# Editing a minibinder against UPF0102 protein ED559_09600

The target is UPF0102 protein ED559_09600, from Phycisphaerales.

Target sequence: MLRFLAKDSSVGARGERTAARWLKKQGYRVMGRNVRVGVGEADIVCLAPDKKTIVIVEVKARIALKQDGPRPERNVGCRKQQKLRSVARSVARKLDLEDRPLRIDVVGIEFIENQRKPVVRHHPSAVSG

Starting binder: ELYKKEAAFLAIEVDGKRVIDSQEFVVSGFDSDEEVRNAIRSFLVRREGIDPKSKLRVIPVER

The predicted pose of the binder on its target:
Amino acid sequence: MLRFLAKDSSVGARGERTAARWLKKQGYRVMGRNVRVGVGEADIVCLAPDKKTIVIVEVKARIALKQDGPRPERNVGCRKQQKLRSVARSVARKLDLEDRPLRIDVVGIEFIENQRKPVVRHHPSAVSG
Amino acid sequence: ELYKKEAAFLAIEVDGKRVIDSQEFVVSGFDSDEEVRNAIRSFLVRREGIDPKSKLRVIPVER
Repeated sequence: MLRFLAKDSSVGARGERTAARWLKKQGYRVMGRNVRVGVGEADIVCLAPDKKTIVIVEVKARIALKQDGPRPERNVGCRKQQKLRSVARSVARKLDLEDRPLRIDVVGIEFIENQRKPVVRHHPSAVSG
Repeated sequence: ELYKKEAAFLAIEVDGKRVIDSQEFVVSGFDSDEEVRNAIRSFLVRREGIDPKSKLRVIPVER
């Protein structure tokens, strides 16, 4: 029924594709998407532009119903942060990259009513420790 | 009340059929839940081509 919501066209899937393209344009090398490990899944795994740092990217896609006005910031909750740290360590081990610096970023994708182009917000090191 | 939140995860039914199981929407800036539902309808009409007269049910869900 709804193209935007089809399996490979869901808001989440479109958000992840958008984030991956955007990161490539910023000089990141996308190494994998939807990388599964025993404790969870990483949305995007990439190498930072420094060619050393492994970055695990959590993609948050949402639909903004107003074109203008204040945009609330939403932090990653404590339990999700712990999950992302565990996933990041497991990804590094799976890829034999445990000796590399590891960073966890958030990329927000907002699909805005009346706009074709989504807004991308990149929050480097959004999850620490 | 949905409109009092900044954002919420929502399930959406169109004419009794679940079309979104869970999706985060930014719902700030509205004065009522009816305005939020109308904005969601407008988005779906514009982006997904649903009939503007379709019955919409908006259901808050847990992430």

All structures and binding outcomes described here are computed predictions, not measurements.

## Trial 1: E6M

E6M, in a binder loop, ranks better than the starting design. The glutamate has no stable partner, whereas methionine lies against target P70 and P72, and binder S28 gains a hydrogen bond to the target P70 backbone. A flexible, nonpolar side chain probably suits these proline rings better than a charged one. This design becomes the parent, the base for further edits.

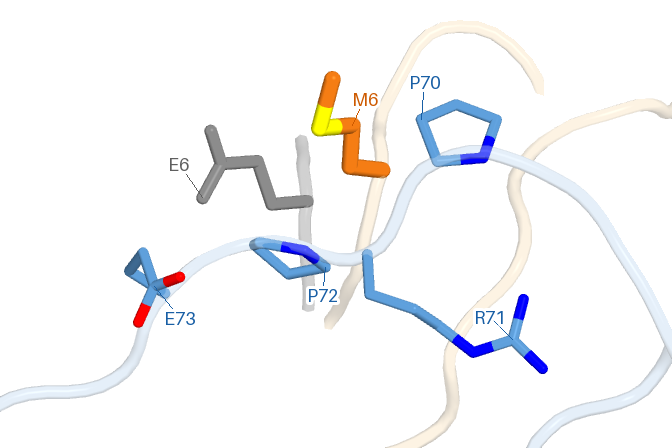
E6M near target P70, R71 and P72, with the old side chain gray, the new one orange and target residues blue. These views use one predicted model apiece and draw its polar contacts as dashes; the discussion ignores those that don't recur across predictions.

## Trial 2: M6F

At the same loop position, M6F ranks far worse than the parent. Methionine rests on target P70 and P72, but with phenylalanine the binder cannot be placed reliably. A rigid ring may not fit where a flexible chain does. The parent keeps M6.

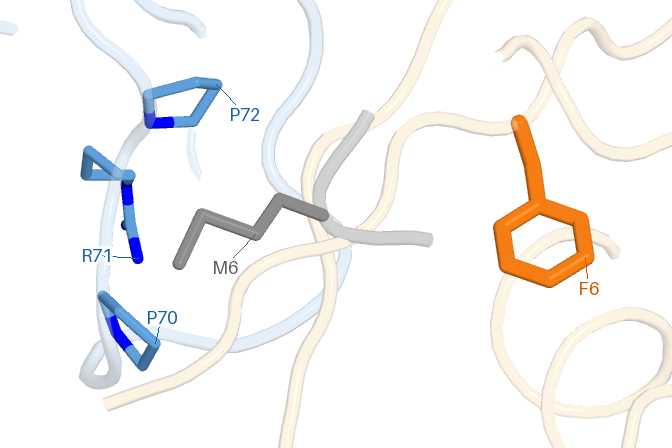
M6F laid onto the parent's pose, beside target P70, R71 and P72.

## Trial 3: S28M

The loop edit S28M underperforms in silico and is dropped. Methionine still touches target P70 but cannot make serine's hydrogen bond to its backbone, and binder M6 loses its own contact with that proline. The small hydroxyl group seems more useful here than added nonpolar bulk.

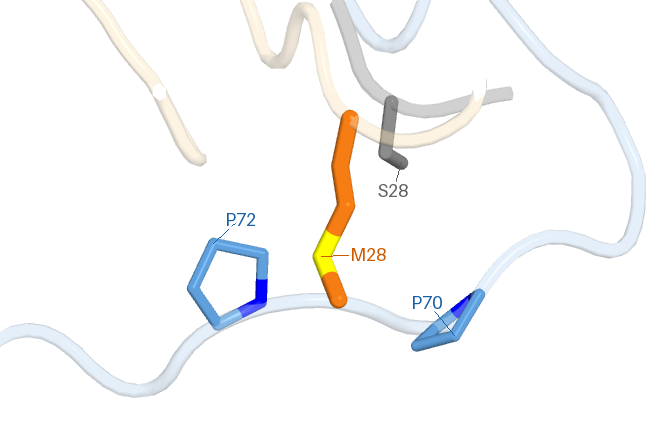
S28M beside target P70 and P72.

## Trial 4: V26I and F43W

Together, V26I in the binder's third strand and F43W in its helix outperform the parent in silico. Isoleucine keeps valine's backbone hydrogen bonds with target I63 and L65 and its packing against R62, A64 and R71, while also reaching P72. In the helix, phenylalanine touches target I63 and E113, whereas tryptophan meets F4, V11 and I63.

Both larger side chains plausibly bury more nonpolar surface, though neither can be credited alone. Both are carried forward.

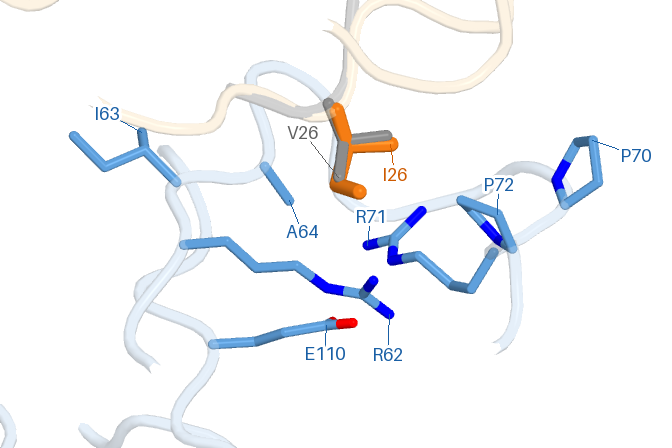
V26I among target R62, A64, R71 and P72.

## Trial 5: R47H

With R47H in the helix, the design ranks about level with the parent. Arginine makes a backbone hydrogen bond to target R3 but sits near the positive charges of target R3 and R14. Histidine only grazes target R14 and E113, and contacts from binder I20 to target F4 and binder I26 to target P72 disappear. Reduced repulsion may offset these losses. The parent is unchanged.

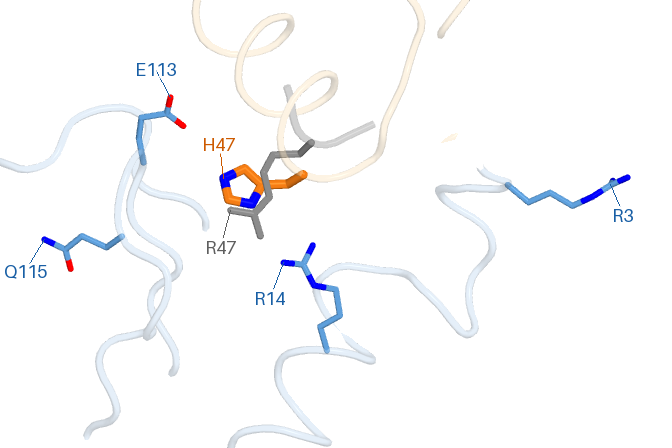
R47H near target R3, R14 and E113.

## Trial 6: A7I

A7I, in the first strand, makes the design less likely to bind, by the model. Either side chain touches target P72, but with isoleucine, binder I26 loses that proline and binder I20 loses target F4. A new salt bridge between binder E24 and target R62 apparently does not compensate. The branched chain may crowd an already filled site, and the parent keeps A7.

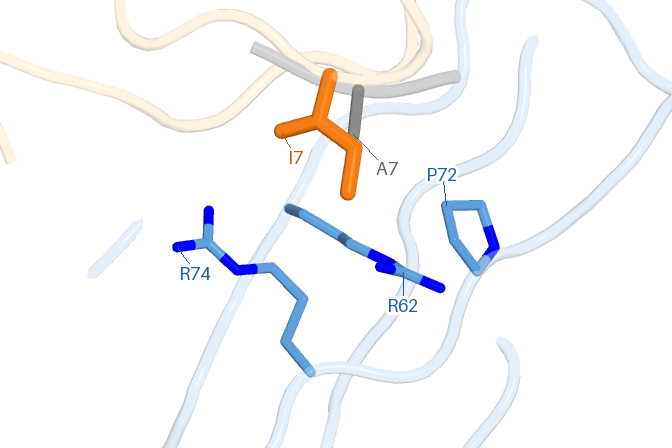
A7I beside target R62, P72 and R74.

## Trial 7: I26M

The third-strand edit I26M ranks worse and is set aside. Methionine retains target R62, A64 and R71 but gives up P72 and the backbone hydrogen bond with L65. Binder W43 picks up target L65, while binder A7 loses target P72 and binder E48 loses its salt bridge to target R14. Valine and isoleucine both branch near the backbone, which favors strand geometry and may explain why both preserve the pairing.

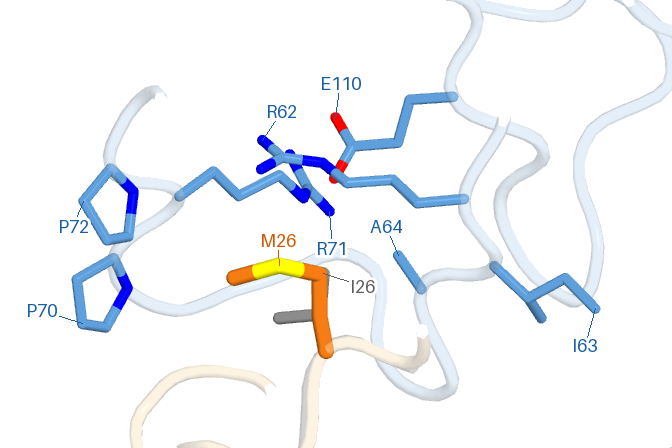
I26M among target R62, A64, R71 and P72.

## Trial 8: F9L

F9L, in the first strand, underperforms by a wide margin in silico. Direct contacts hardly explain this: phenylalanine only brushes target R74, and leucine has no lasting partner.

Elsewhere, despite some new contacts, binder I26 loses its backbone bond with target L65, and binder I20 and E48 lose target F4 and R14, respectively. The ring may support the binder's own fold. The parent keeps F9.

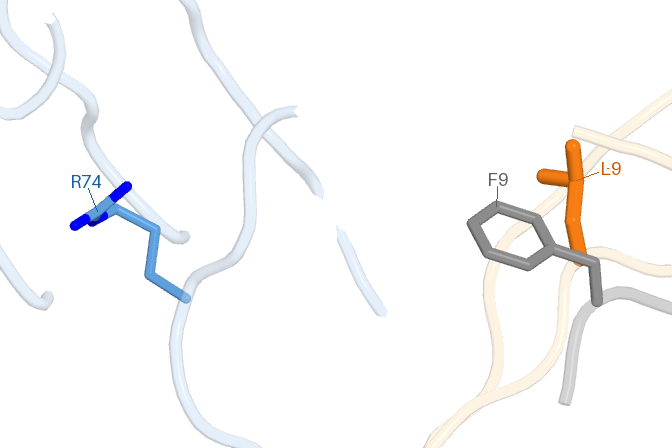
F9L near target R74.

## Trial 9: S42G, R46F and E48D

Combining the helix edits S42G, R46F and E48D gives a design that ranks far worse, and the set is discarded. In the parent, S42 has no steady partner, R46 forms a salt bridge with target E113, and E48 pairs with target R3 and R14. The variant has no dependable predicted pose for comparison. Glycine may destabilize the helix, but this trial cannot separate the edits.

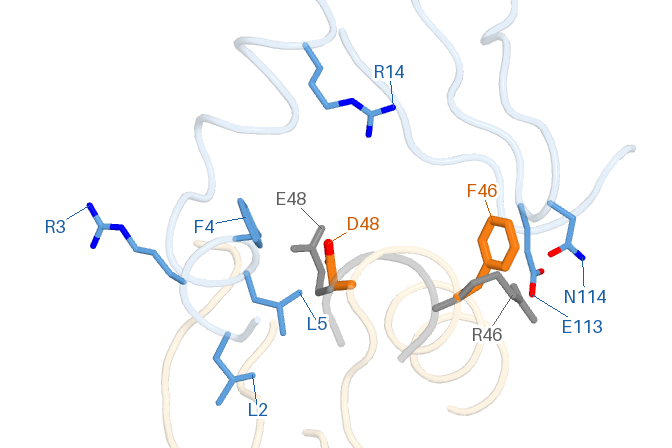
E48D and R46F near target R3, F4, R14, E113 and N114.

## Trial 10: R46F, R47H and E48D

The helix edits R46F, R47H and E48D make the design more likely to bind, by the model. Binder F46 trades arginine's salt bridge with target E113 for packing along N114, Q115 and R116. Binder H47 hydrogen-bonds to the target I112 backbone, replacing an arginine that sat near like charges. Binder D48 keeps the salt bridge with target R14 but leaves R3 and F4.

Binder S42 also gains a hydrogen bond to target E113, and binder W43 gains one to the target F111 backbone, so the helix appears to settle against this stretch.

This variant differs from that of trial 9 only at binder positions 42 and 47, suggesting that F46 and D48 need serine retained, histidine added, or both. All three edits enter the parent.

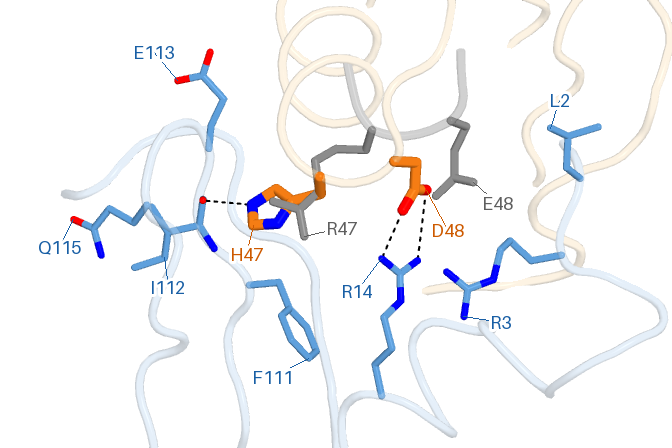
R47H and E48D near target R3, R14, I112 and E113.

## Trial 11: A39S and I40P

A39S and I40P, both in the helix, together rank far below the parent and are not kept. The original residues lie against target L65, while the variant's placement is uncertain. Serine brings polarity to a nonpolar contact and proline tends to break helices, so either could be responsible.

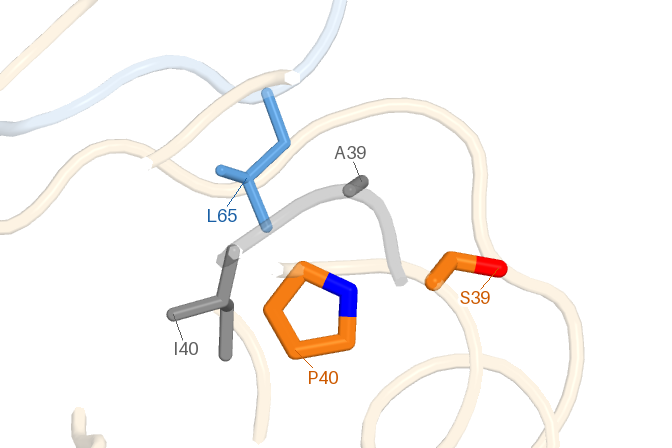
A39S and I40P laid onto the parent's pose, beside target L65.

## Trial 12: F46A and D48Y

Pairing F46A with D48Y in the helix leaves the ranking essentially unchanged. Alanine keeps target N114 but loses Q115 and R116. Tyrosine replaces the salt bridge to target R14 with a hydrogen bond, adds another to the target S9 backbone, and rests against target F4 and V11.

Binder S42, W43 and H47 lose the hydrogen bonds gained in trial 10, though the latter two find others. Gains and losses may cancel, and the parent stands.

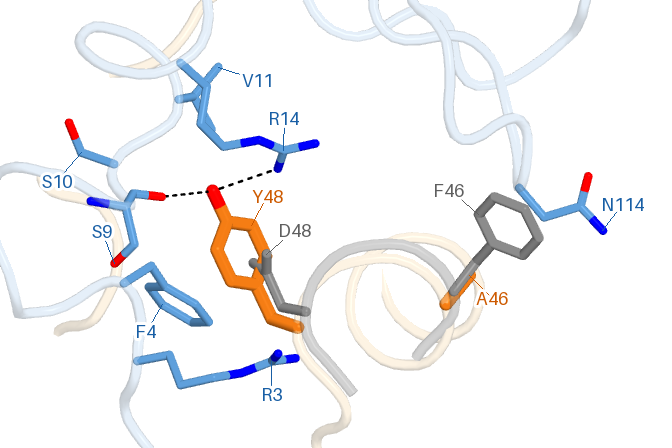
D48Y and F46A near target F4, S9, V11, R14 and N114.

## Trial 13: K17F and F46W

With K17F in the second strand and F46W in the helix, the design heavily underperforms in silico. In the parent, K17 only skims target F4, while F46 lies along target N114, Q115 and R116. No reliable complex emerges for the variant. Tryptophan may be too bulky for that loop, or replacing lysine may disturb the binder. Neither edit is kept.

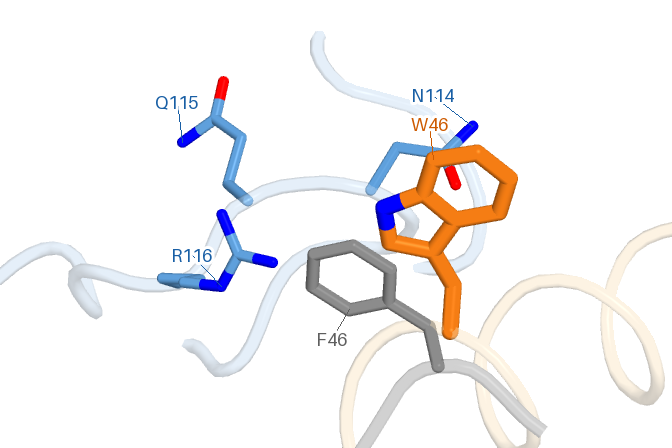
F46W laid onto the parent's pose, beside target N114, Q115 and R116.

## Trial 14: F25W and W43R

F25W in the third strand and W43R in the helix make binding far less likely, by the model. Both original rings cover target I63 and L65, and binder W43 also hydrogen-bonds to the target F111 backbone. The variant's pose is unresolved, but crowding this nonpolar patch or burying a charge there could each be costly. The parent stays.

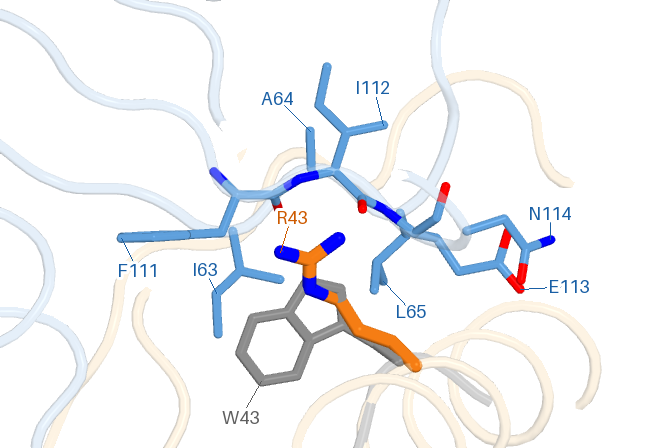
W43R laid onto the parent's pose, near target I63, L65, F111 and E113.

## Trial 15: I20D and W43N

The second-strand edit I20D, made alongside W43N in the helix, ranks far worse. Binder I20 has only marginal contact with target I63, whereas binder W43 packs broadly, and the variant cannot be positioned with confidence. Asparagine may leave the nonpolar patch uncovered, and aspartate may unsettle the strand. Both edits are dropped.

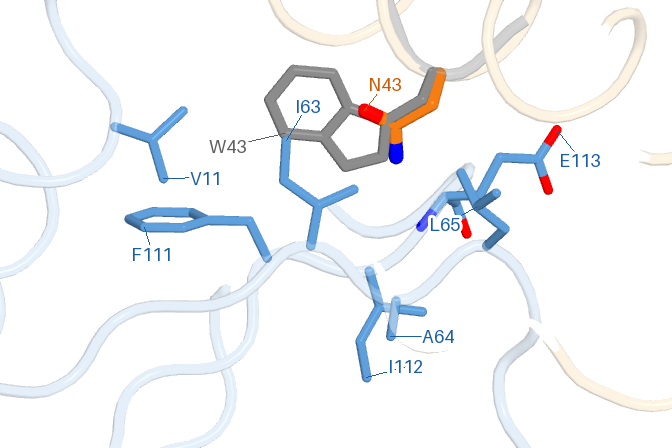
W43N laid onto the parent's pose, near target I63, L65 and F111.

## Trial 16: E24M and V36S

E24M in the third strand plus V36S in the helix sharply underperforms in silico, leaving the parent in place. Binder E24 lies against target R62 and pairs with the target I63 backbone, while binder V36 scarcely reaches target L65. Without a trustworthy pose, the cause is unclear: methionine removes a negative charge beside an arginine, and serine may weaken the binder's core.

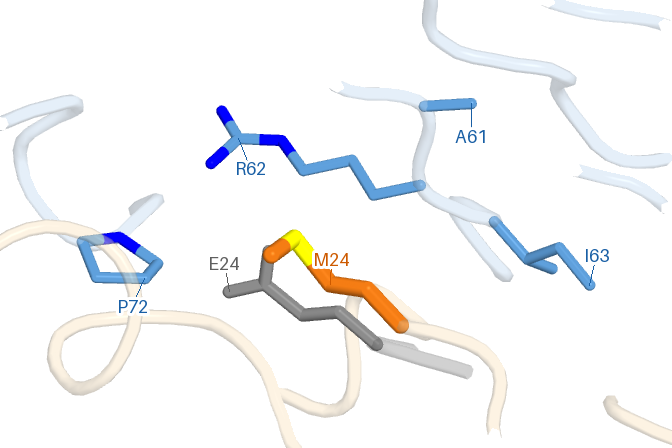
E24M laid onto the parent's pose, near target A61, R62 and I63.

## The final design

The best design comes from trial 10 and ranks far better than the start, with a confidently predicted interface. It carries E6M, V26I, F43W, R46F, R47H and E48D.

Final binder: ELYKKMAAFLAIEVDGKRVIDSQEFIVSGFDSDEEVRNAIRSWLVFHDGIDPKSKLRVIPVER

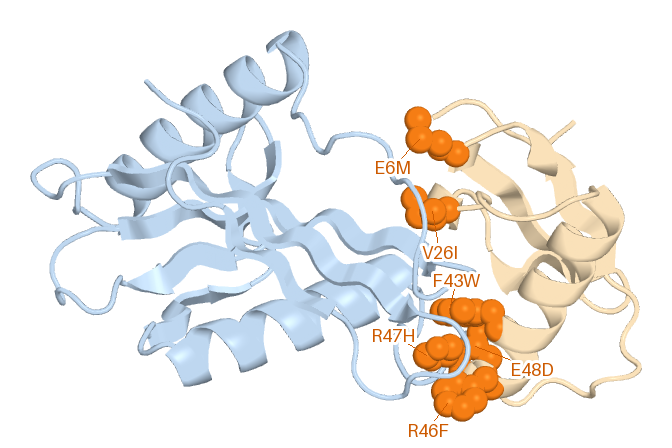
The final complex, with the target pale blue, the binder pale orange and side chains that differ from the start as orange spheres.

## What this target wants from a binder

The predictions favor a strand whose positions 24 and 26 pair with the backbone of target I63 and L65, while nonpolar binder F25, A39, I40 and W43 cover that patch. Around target P70 and P72, they favor a binder with flexible methionine at 6, small alanine at 7, branched isoleucine at 26 and hydrogen-bonding serine at 28.

Along target F111 to R116, the favored binder helix offers hydrogen bonds from S42, W43 and H47 and packing from F46, while its D48 pairs with target R14. Alanine at 46 with tyrosine at 48 ranks similarly.

The predictions argue against extra bulk at binder positions 7 and 28, phenylalanine at 6, methionine at 26 and leucine at 9. Less certainly, because those edits came in combinations, they also disfavor glycine or proline in the helix and charged or small polar replacements for binder W43.